Side-chain choices for an antibody Fv against a PqqD family protein

This site asks a binder to cover exposed hydrocarbon while accommodating the polar groups around it. The target, a PqqD family protein from Pseudomonadota, presents strands bearing valines, leucines, a tyrosine and an arginine, beside a serine-containing loop whose backbone is open to hydrogen bonding. All structures and binding changes here are computed, not measured.

Target sequence: MQLSDRFAVSADVVAREVGGEMVLLDLSSGQYFGLDPVGGRIWELLAEGPRELAELCDSVEAEFEAPRDRIEADLLALAKQLKDQDLIVAA

Starting Fv: VH: QVQLVQSGAEVKKPGSSVKVSCKASGGSISLSVVHWVRQAPGQGLEWMGGILPIFDLIDYNQRFKGRVTITADESTSTAYMELSSLRSEDTAVYYCARTKAGDSFLGPMQYWGQGTLVTVSS VL: DIVMTQTPLSLSVTPGQPASISCRSSQSLVASDGENRLHWYLQKPGQSPQLLIYFASNRASGVPDRFSGSGSGTDFTLKISRVEAEDVGVYYCMQSIQNPRTFGQGTKLEIK

Predicted starting complex, target first:
Amino acid sequence: MQLSDRFAVSADVVAREVGGEMVLLDLSSGQYFGLDPVGGRIWELLAEGPRELAELCDSVEAEFEAPRDRIEADLLALAKQLKDQDLIVAA
Amino acid sequence: QVQLVQSGAEVKKPGSSVKVSCKASGGSISLSVVHWVRQAPGQGLEWMGGILPIFDLIDYNQRFKGRVTITADESTSTAYMELSSLRSEDTAVYYCARTKAGDSFLGPMQYWGQGTLVTVSS
Amino acid sequence: DIVMTQTPLSLSVTPGQPASISCRSSQSLVASDGENRLHWYLQKPGQSPQLLIYFASNRASGVPDRFSGSGSGTDFTLKISRVEAEDVGVYYCMQSIQNPRTFGQGTKLEIK
Repeated sequence: MQLSDRFAVSADVVAREVGGEMVLLDLSSGQYFGLDPVGGRIWELLAEGPRELAELCDSVEAEFEAPRDRIEADLLALAKQLKDQDLIVAA
Repeated sequence: QVQLVQSGAEVKKPGSSVKVSCKASGGSISLSVVHWVRQAPGQGLEWMGGILPIFDLIDYNQRFKGRVTITADESTSTAYMELSSLRSEDTAVYYCARTKAGDSFLGPMQYWGQGTLVTVSS
Repeated sequence: DIVMTQTPLSLSVTPGQPASISCRSSQSLVASDGENRLHWYLQKPGQSPQLLIYFASNRASGVPDRFSGSGSGTDFTLKISRVEAEDVGVYYCMQSIQNPRTFGQGTKLEIK
């Protein structure tokens, strides 16, 4: 997994914000997933259209007070988790 | 402990509508799929449709051709099923059933209401 | 729609003897997570259906261990190792892999 990798949200996933958290449902597996506020924001950006992970890092850096190297590490970890669950797909 | 309590038996004339309620006690219905299943006298089970309230995700068995409307009121933990343009063939026991909250969207119907007999006769 | 076919449609069993019910689906019931979306219900006379087995082989809470489920893909079996009088009723399989959810025709179990 590289910051130059590009992803889109899976067409099988529906999402809704509830109580400040993002709830995802994968219609194909029937499984639910939760995202914290930063993860929810990343999901919203991906839902607007396919993006490179580096582009997502730029957006997170602009919106949140955190070091770039921490943002990159956390975003790579999140993207891996989402991909391993088939919630995002290579674009 | 989850219990589903349905509204009482009804006798209806052909061409009218019926609305059956299903109230859940012991928990929210928001993350549960609430299904409606009917059983005509001496017959098997027929799925009518279902709702997942948190996503307002609703689907219907096309056999009913838009005669079924399913809704939920999360604040009262109550789901509703309305069947319109009633025919004598709609005489059946109507059940609500739900998955365990937060369980798989593709999970079993674990909890069942007591059933509501709807009789359609002229 | 997925067609669910049960065999036999009727069983008459001597108490203490085994019983076996087959359920066959017109398409695979395996979801993307590898689990079978096949469930078994018992409807006792005058009662609502009750869940017995979920995801092909898991017993629901409170179901005696004489009930077991097996199978995968399109072919599934419910077994009762020793039938008791309280097991009388109609057994249904149901698929939850897609909408509409569909049930088998039912298998009526009676004591002879």

Binder residues are marked VH or VL, and unmarked residues belong to the target. Numbering is sequential along each chain. Each candidate is made from, and compared with, the best design so far, called the incumbent.

The first candidate carries VH F55Q in CDR-H2, where the phenylalanine lies across V14, A15, R16, V23, L25 and Y32. Probably, the edit leaves the Fv binding less tightly. The variant has no reliable pose, but a flexible polar amide is presumably a poor substitute for a ring fitted to this largely nonpolar patch.

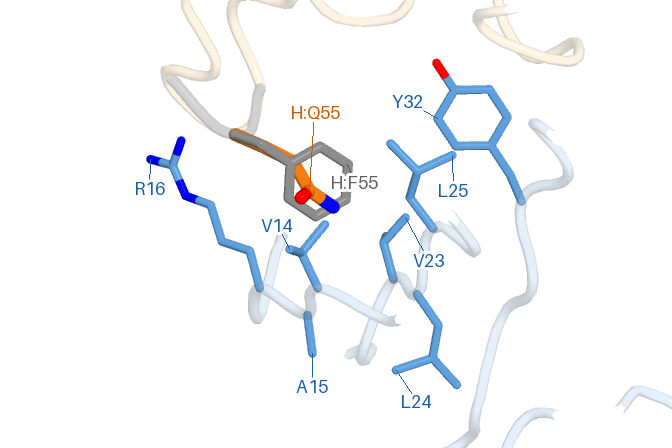
VH F55Q is laid onto the earlier design's pose near V14, R16, V23, L25 and Y32, with the old side chain gray, the new one orange and target residues blue. Only one of the repeated predictions is pictured each time, with dashes for its possible hydrogen bonds; the text goes by what most predictions agree on, which may be fewer bonds.

VH L31N changes a CDR-H1 leucine that rests against Y32. With this edit, affinity will probably stay put. The asparagine only grazes Y32, while VH F55 gains contact with L24 and VL S32 gains a hydrogen bond to the S28 backbone. Either these compensate or the leucine contributes little. The edit is not kept.

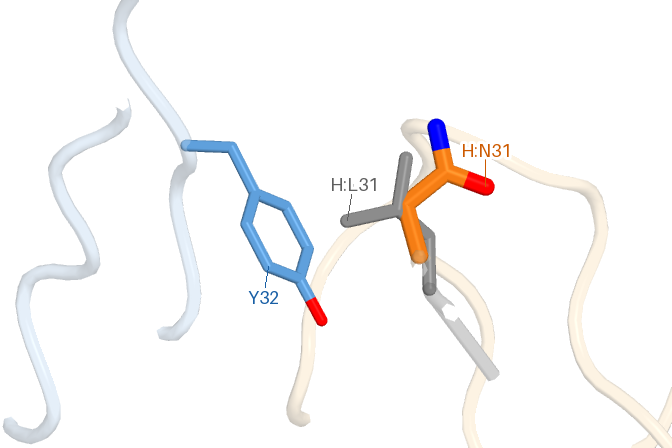
VH L31N is shown beside Y32.

VL R37Y replaces a CDR-L1 arginine that hydrogen-bonds to the S29 backbone. Introduced into the incumbent, it produces a predicted loss in binding. The new contacts are uncertain, though a bulky, rigid phenol may be hard to accommodate beside the target loop.

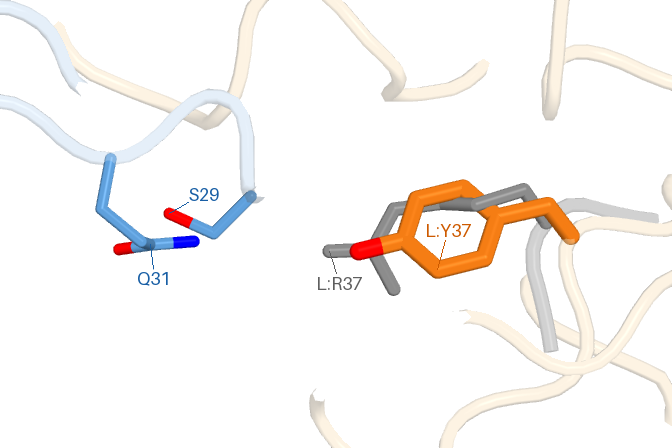
VL R37Y is shown with S29 and Q31.

VL D33T alters a CDR-L1 aspartate that just brushes S29 and Q31. If it were made, binding would probably be untouched. Threonine settles against S29, and VH L31 gains a backbone hydrogen bond with Y32, but these additions seem to count for little, and the incumbent stands.

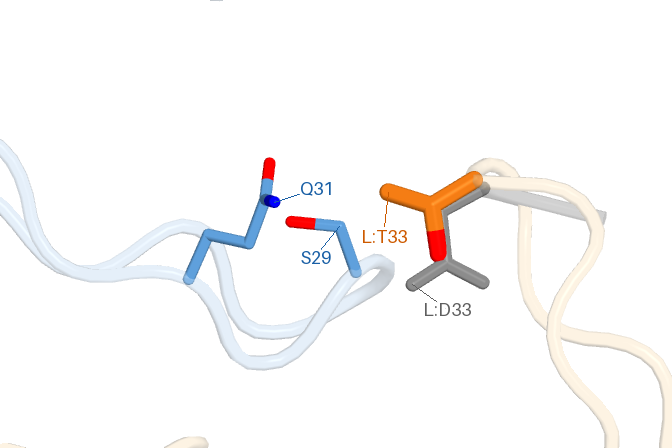
VL D33T is shown with S29 and Q31.

Next door, VL S32P replaces a serine in glancing contact with S28 and S29. The edit is predicted to be neutral for binding. The variant cannot be placed with confidence, so contacts do not explain why proline's backbone constraint is tolerated. Serine stays.

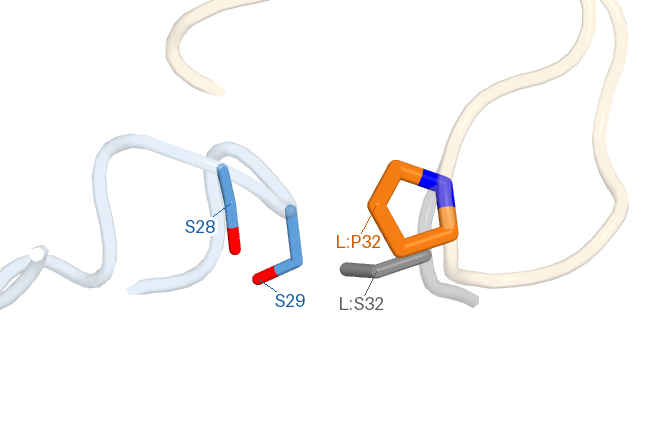
VL S32P is shown beside S28 and S29.

VL R37H returns to the arginine that bonds to the S29 backbone. Computed affinity shows no real departure from the incumbent. Histidine makes no consistent target contact, which suggests that the hydrogen bond is dispensable and that tyrosine's difficulty lies in its own larger ring. Arginine is retained.

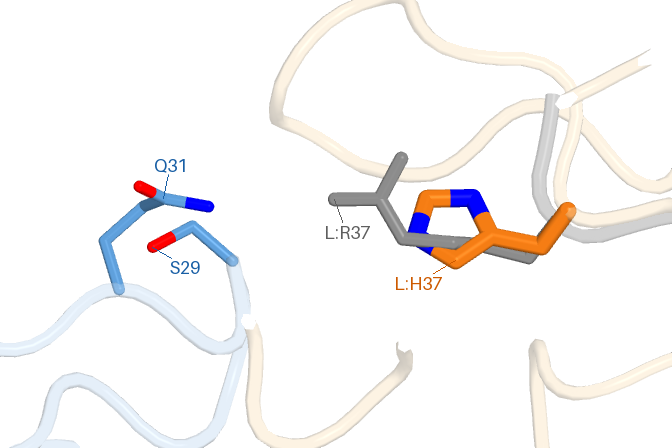
VL R37H is shown with S29 and Q31.

In CDR-H3, VL's neighbor across the binding surface, VH L106H replaces a leucine lying against S29 and G30. Probably, this leaves the Fv binding about as tightly. Histidine hydrogen-bonds to the backbone of L27 and S29 and touches S28, S29 and G30. The new bonds may only repay the cost of stripping water from the imidazole, and the edit is set aside.

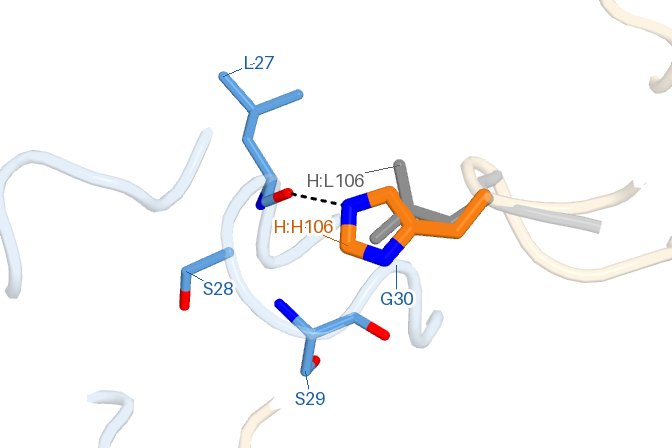
VH L106H is shown with L27, S28, S29 and G30.

VH F55L puts an aliphatic side chain in place of the ring that covers the strand patch around V14, V23 and L25. With this edit, affinity will probably decrease. No dependable pose emerges, but hydrophobicity alone appears insufficient, perhaps because leucine lacks the ring's reach and flat face.

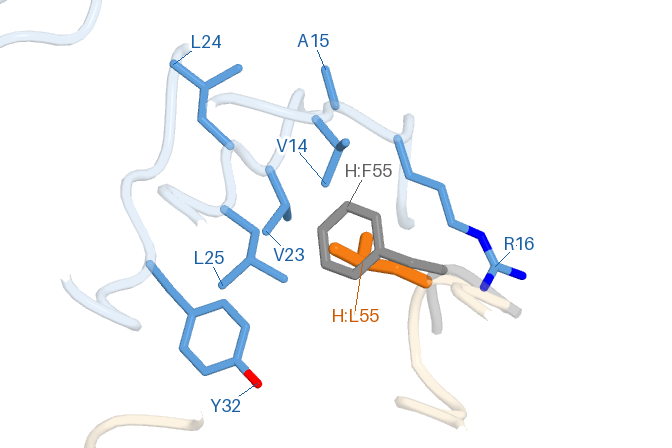
VH F55L is shown among V14, R16, V23, L25 and Y32.

VL D33S shortens the aspartate at the fringe of S29 and Q31. Introduced into the incumbent, it produces no net change in modelled binding. Its pose is unresolved, though the result fits a peripheral position whose charge matters little. The starting design is still the incumbent.

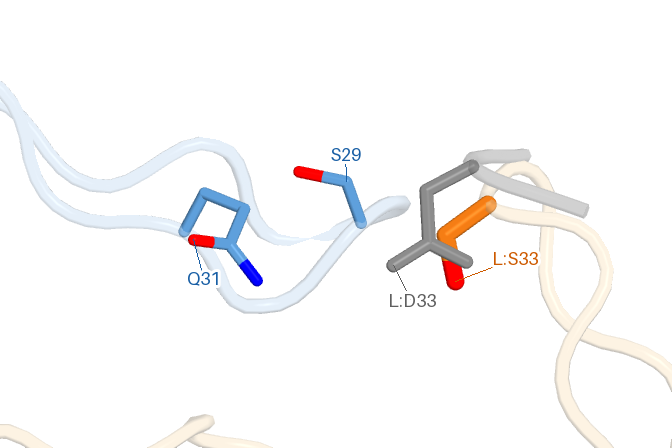
VL D33S is shown with S29 and Q31.

VH I54D puts a charge into CDR-H2, where isoleucine touches V18 and makes a backbone hydrogen bond with R16. If it were made, binding would probably be greatly improved. Aspartate still touches V18, the backbone bond with R16 now comes from VH F55, and VL S32 bonds to the S28 backbone. The carboxylate may benefit from the positive charge of R16, or the loop may seat better, but no salt bridge is modelled and the contacts do not fully explain so large a gain. This candidate becomes the incumbent.

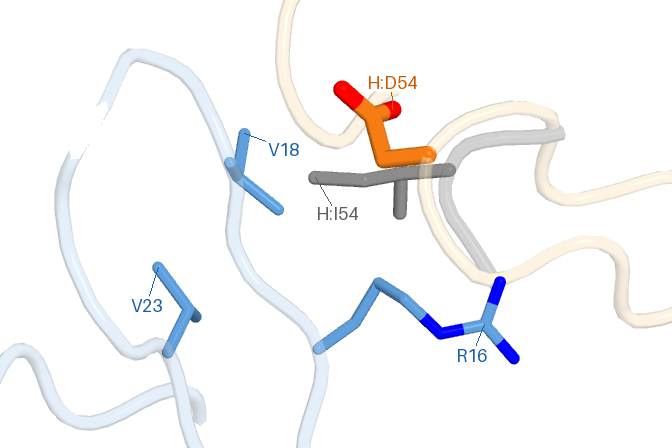
VH I54D is shown with R16, V18 and V23.

VH F55D adds an adjacent aspartate, replacing the phenylalanine that covers the strand patch and now bonds through backbone with R16. The edit is predicted to be strongly unfavorable for binding. There is no trustworthy pose to inspect, but losing the ring and bringing a charge against valines and leucine would both be expected to carry a cost.

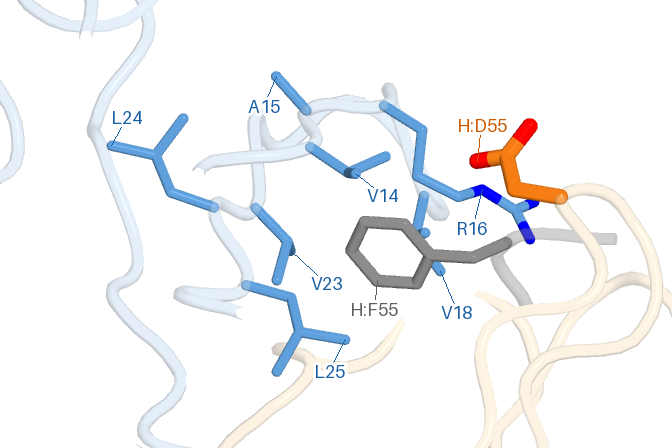
VH F55D is shown among V14, R16, V18, V23 and L25.

VH F55W enlarges that same ring, which contacts V14, A15, R16, V23, L25 and Y32. Computed affinity shows a steep decline from the incumbent. Tryptophan keeps all these contacts and the backbone bond with R16, and VL D33 even gains a hydrogen bond to Q31. The contacts therefore do not explain the loss, although the larger indole may fit only with strain. Phenylalanine stays.

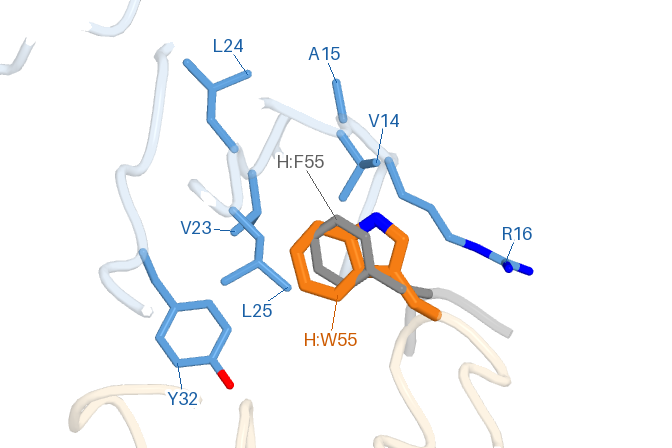
VH F55W is shown among V14, R16, V23, L25 and Y32.

VH F105I edits a CDR-H3 phenylalanine that, in the incumbent, touches L25, L27, G30 and Y32 and shares a backbone-to-backbone hydrogen bond with G30. Probably, it leaves the Fv binding more tightly. Isoleucine gives up L27 but keeps the rest, including the bond. VH S104 now touches G30 and bonds to the S29 backbone, while VL S32 loses its contact with S28 and its bonds to the S28 and S29 backbone. The smaller, branched side chain may let CDR-H3 sit closer to the target loop. The edit is carried forward with VH I54D.

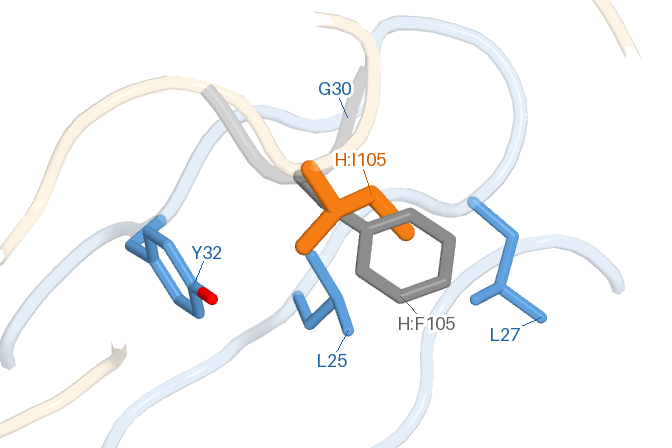
VH F105I is shown with L25, L27, G30 and Y32.

VL D33N neutralizes an aspartate that now only skims Q31. With this edit, affinity will probably stay put. Asparagine finds no lasting contact, and VH S104 no longer rests against G30. Once more this VL position seems to matter little, and the incumbent stands.

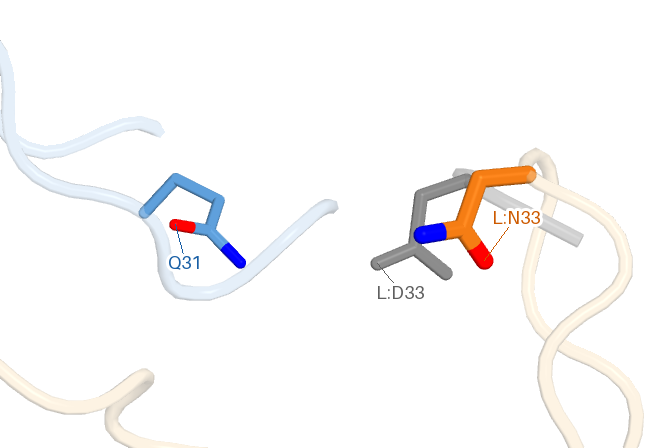
VL D33N is shown beside Q31.

VH L106Y replaces the leucine against S29 and G30 with a phenol. Introduced into the incumbent, it produces a predicted gain in binding. Tyrosine keeps those contacts, reaches L27 and hydrogen-bonds to its backbone. Elsewhere, VH L31 gains V23 and VL R37 bonds to the S28 backbone, while VH S104 loses its contact with G30. Histidine also bonded to L27 without predicted benefit, so tyrosine's added nonpolar contact may be the difference, though the two were tried in different incumbents. The edit is kept.

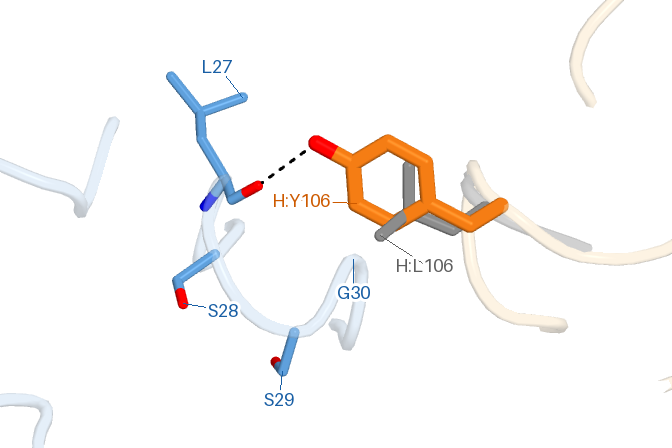
VH L106Y is shown with L27, S28, S29 and G30.

The best design of the series combines VH I54D, VH F105I and VH L106Y, with VL unchanged. It is predicted to bind far better than the start, and its interface is modelled with confidence.

Final Fv: VH: QVQLVQSGAEVKKPGSSVKVSCKASGGSISLSVVHWVRQAPGQGLEWMGGILPDFDLIDYNQRFKGRVTITADESTSTAYMELSSLRSEDTAVYYCARTKAGDSIYGPMQYWGQGTLVTVSS VL: DIVMTQTPLSLSVTPGQPASISCRSSQSLVASDGENRLHWYLQKPGQSPQLLIYFASNRASGVPDRFSGSGSGTDFTLKISRVEAEDVGVYYCMQSIQNPRTFGQGTKLEIK

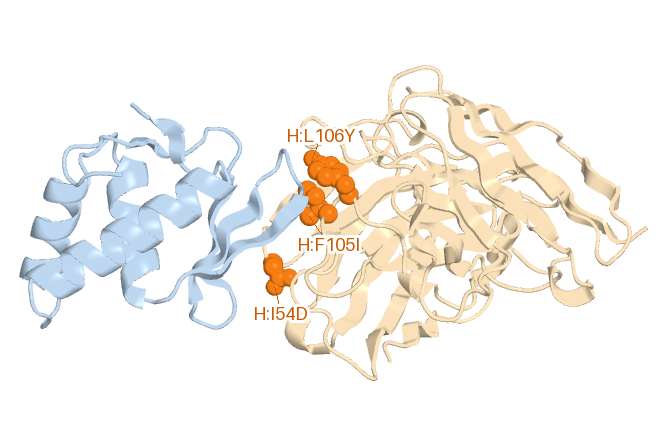
The whole final complex is shown with the target pale blue, the binder pale orange and the side chains that differ from the start as orange spheres.

The predictions favor an interface carried by CDR-H2 on the target's strands and CDR-H3 at the adjoining loop. VH 55 wants phenylalanine over the patch around V14, V23 and L25, since glutamine, leucine, aspartate and tryptophan all lower predicted affinity. Beside it, VH 54 does much better with aspartate than isoleucine, so negative charge is favored at the edge of the patch and should be kept off its center. VH L31 and VH L52 complete the cover of Y32, although the former tolerates asparagine.

In CDR-H3, the predictions prefer the compact isoleucine to phenylalanine at VH 105, with the backbone bond to G30 preserved, and at VH 106 a tyrosine that both lies against L27 and bonds to its backbone. VL 32 and VL 33 are indifferent to the edits tried, while VL 37 accepts arginine or histidine but disfavors tyrosine. Extra hydrogen bonds alone are a poor guide here, because several candidates add them with no gain in predicted binding.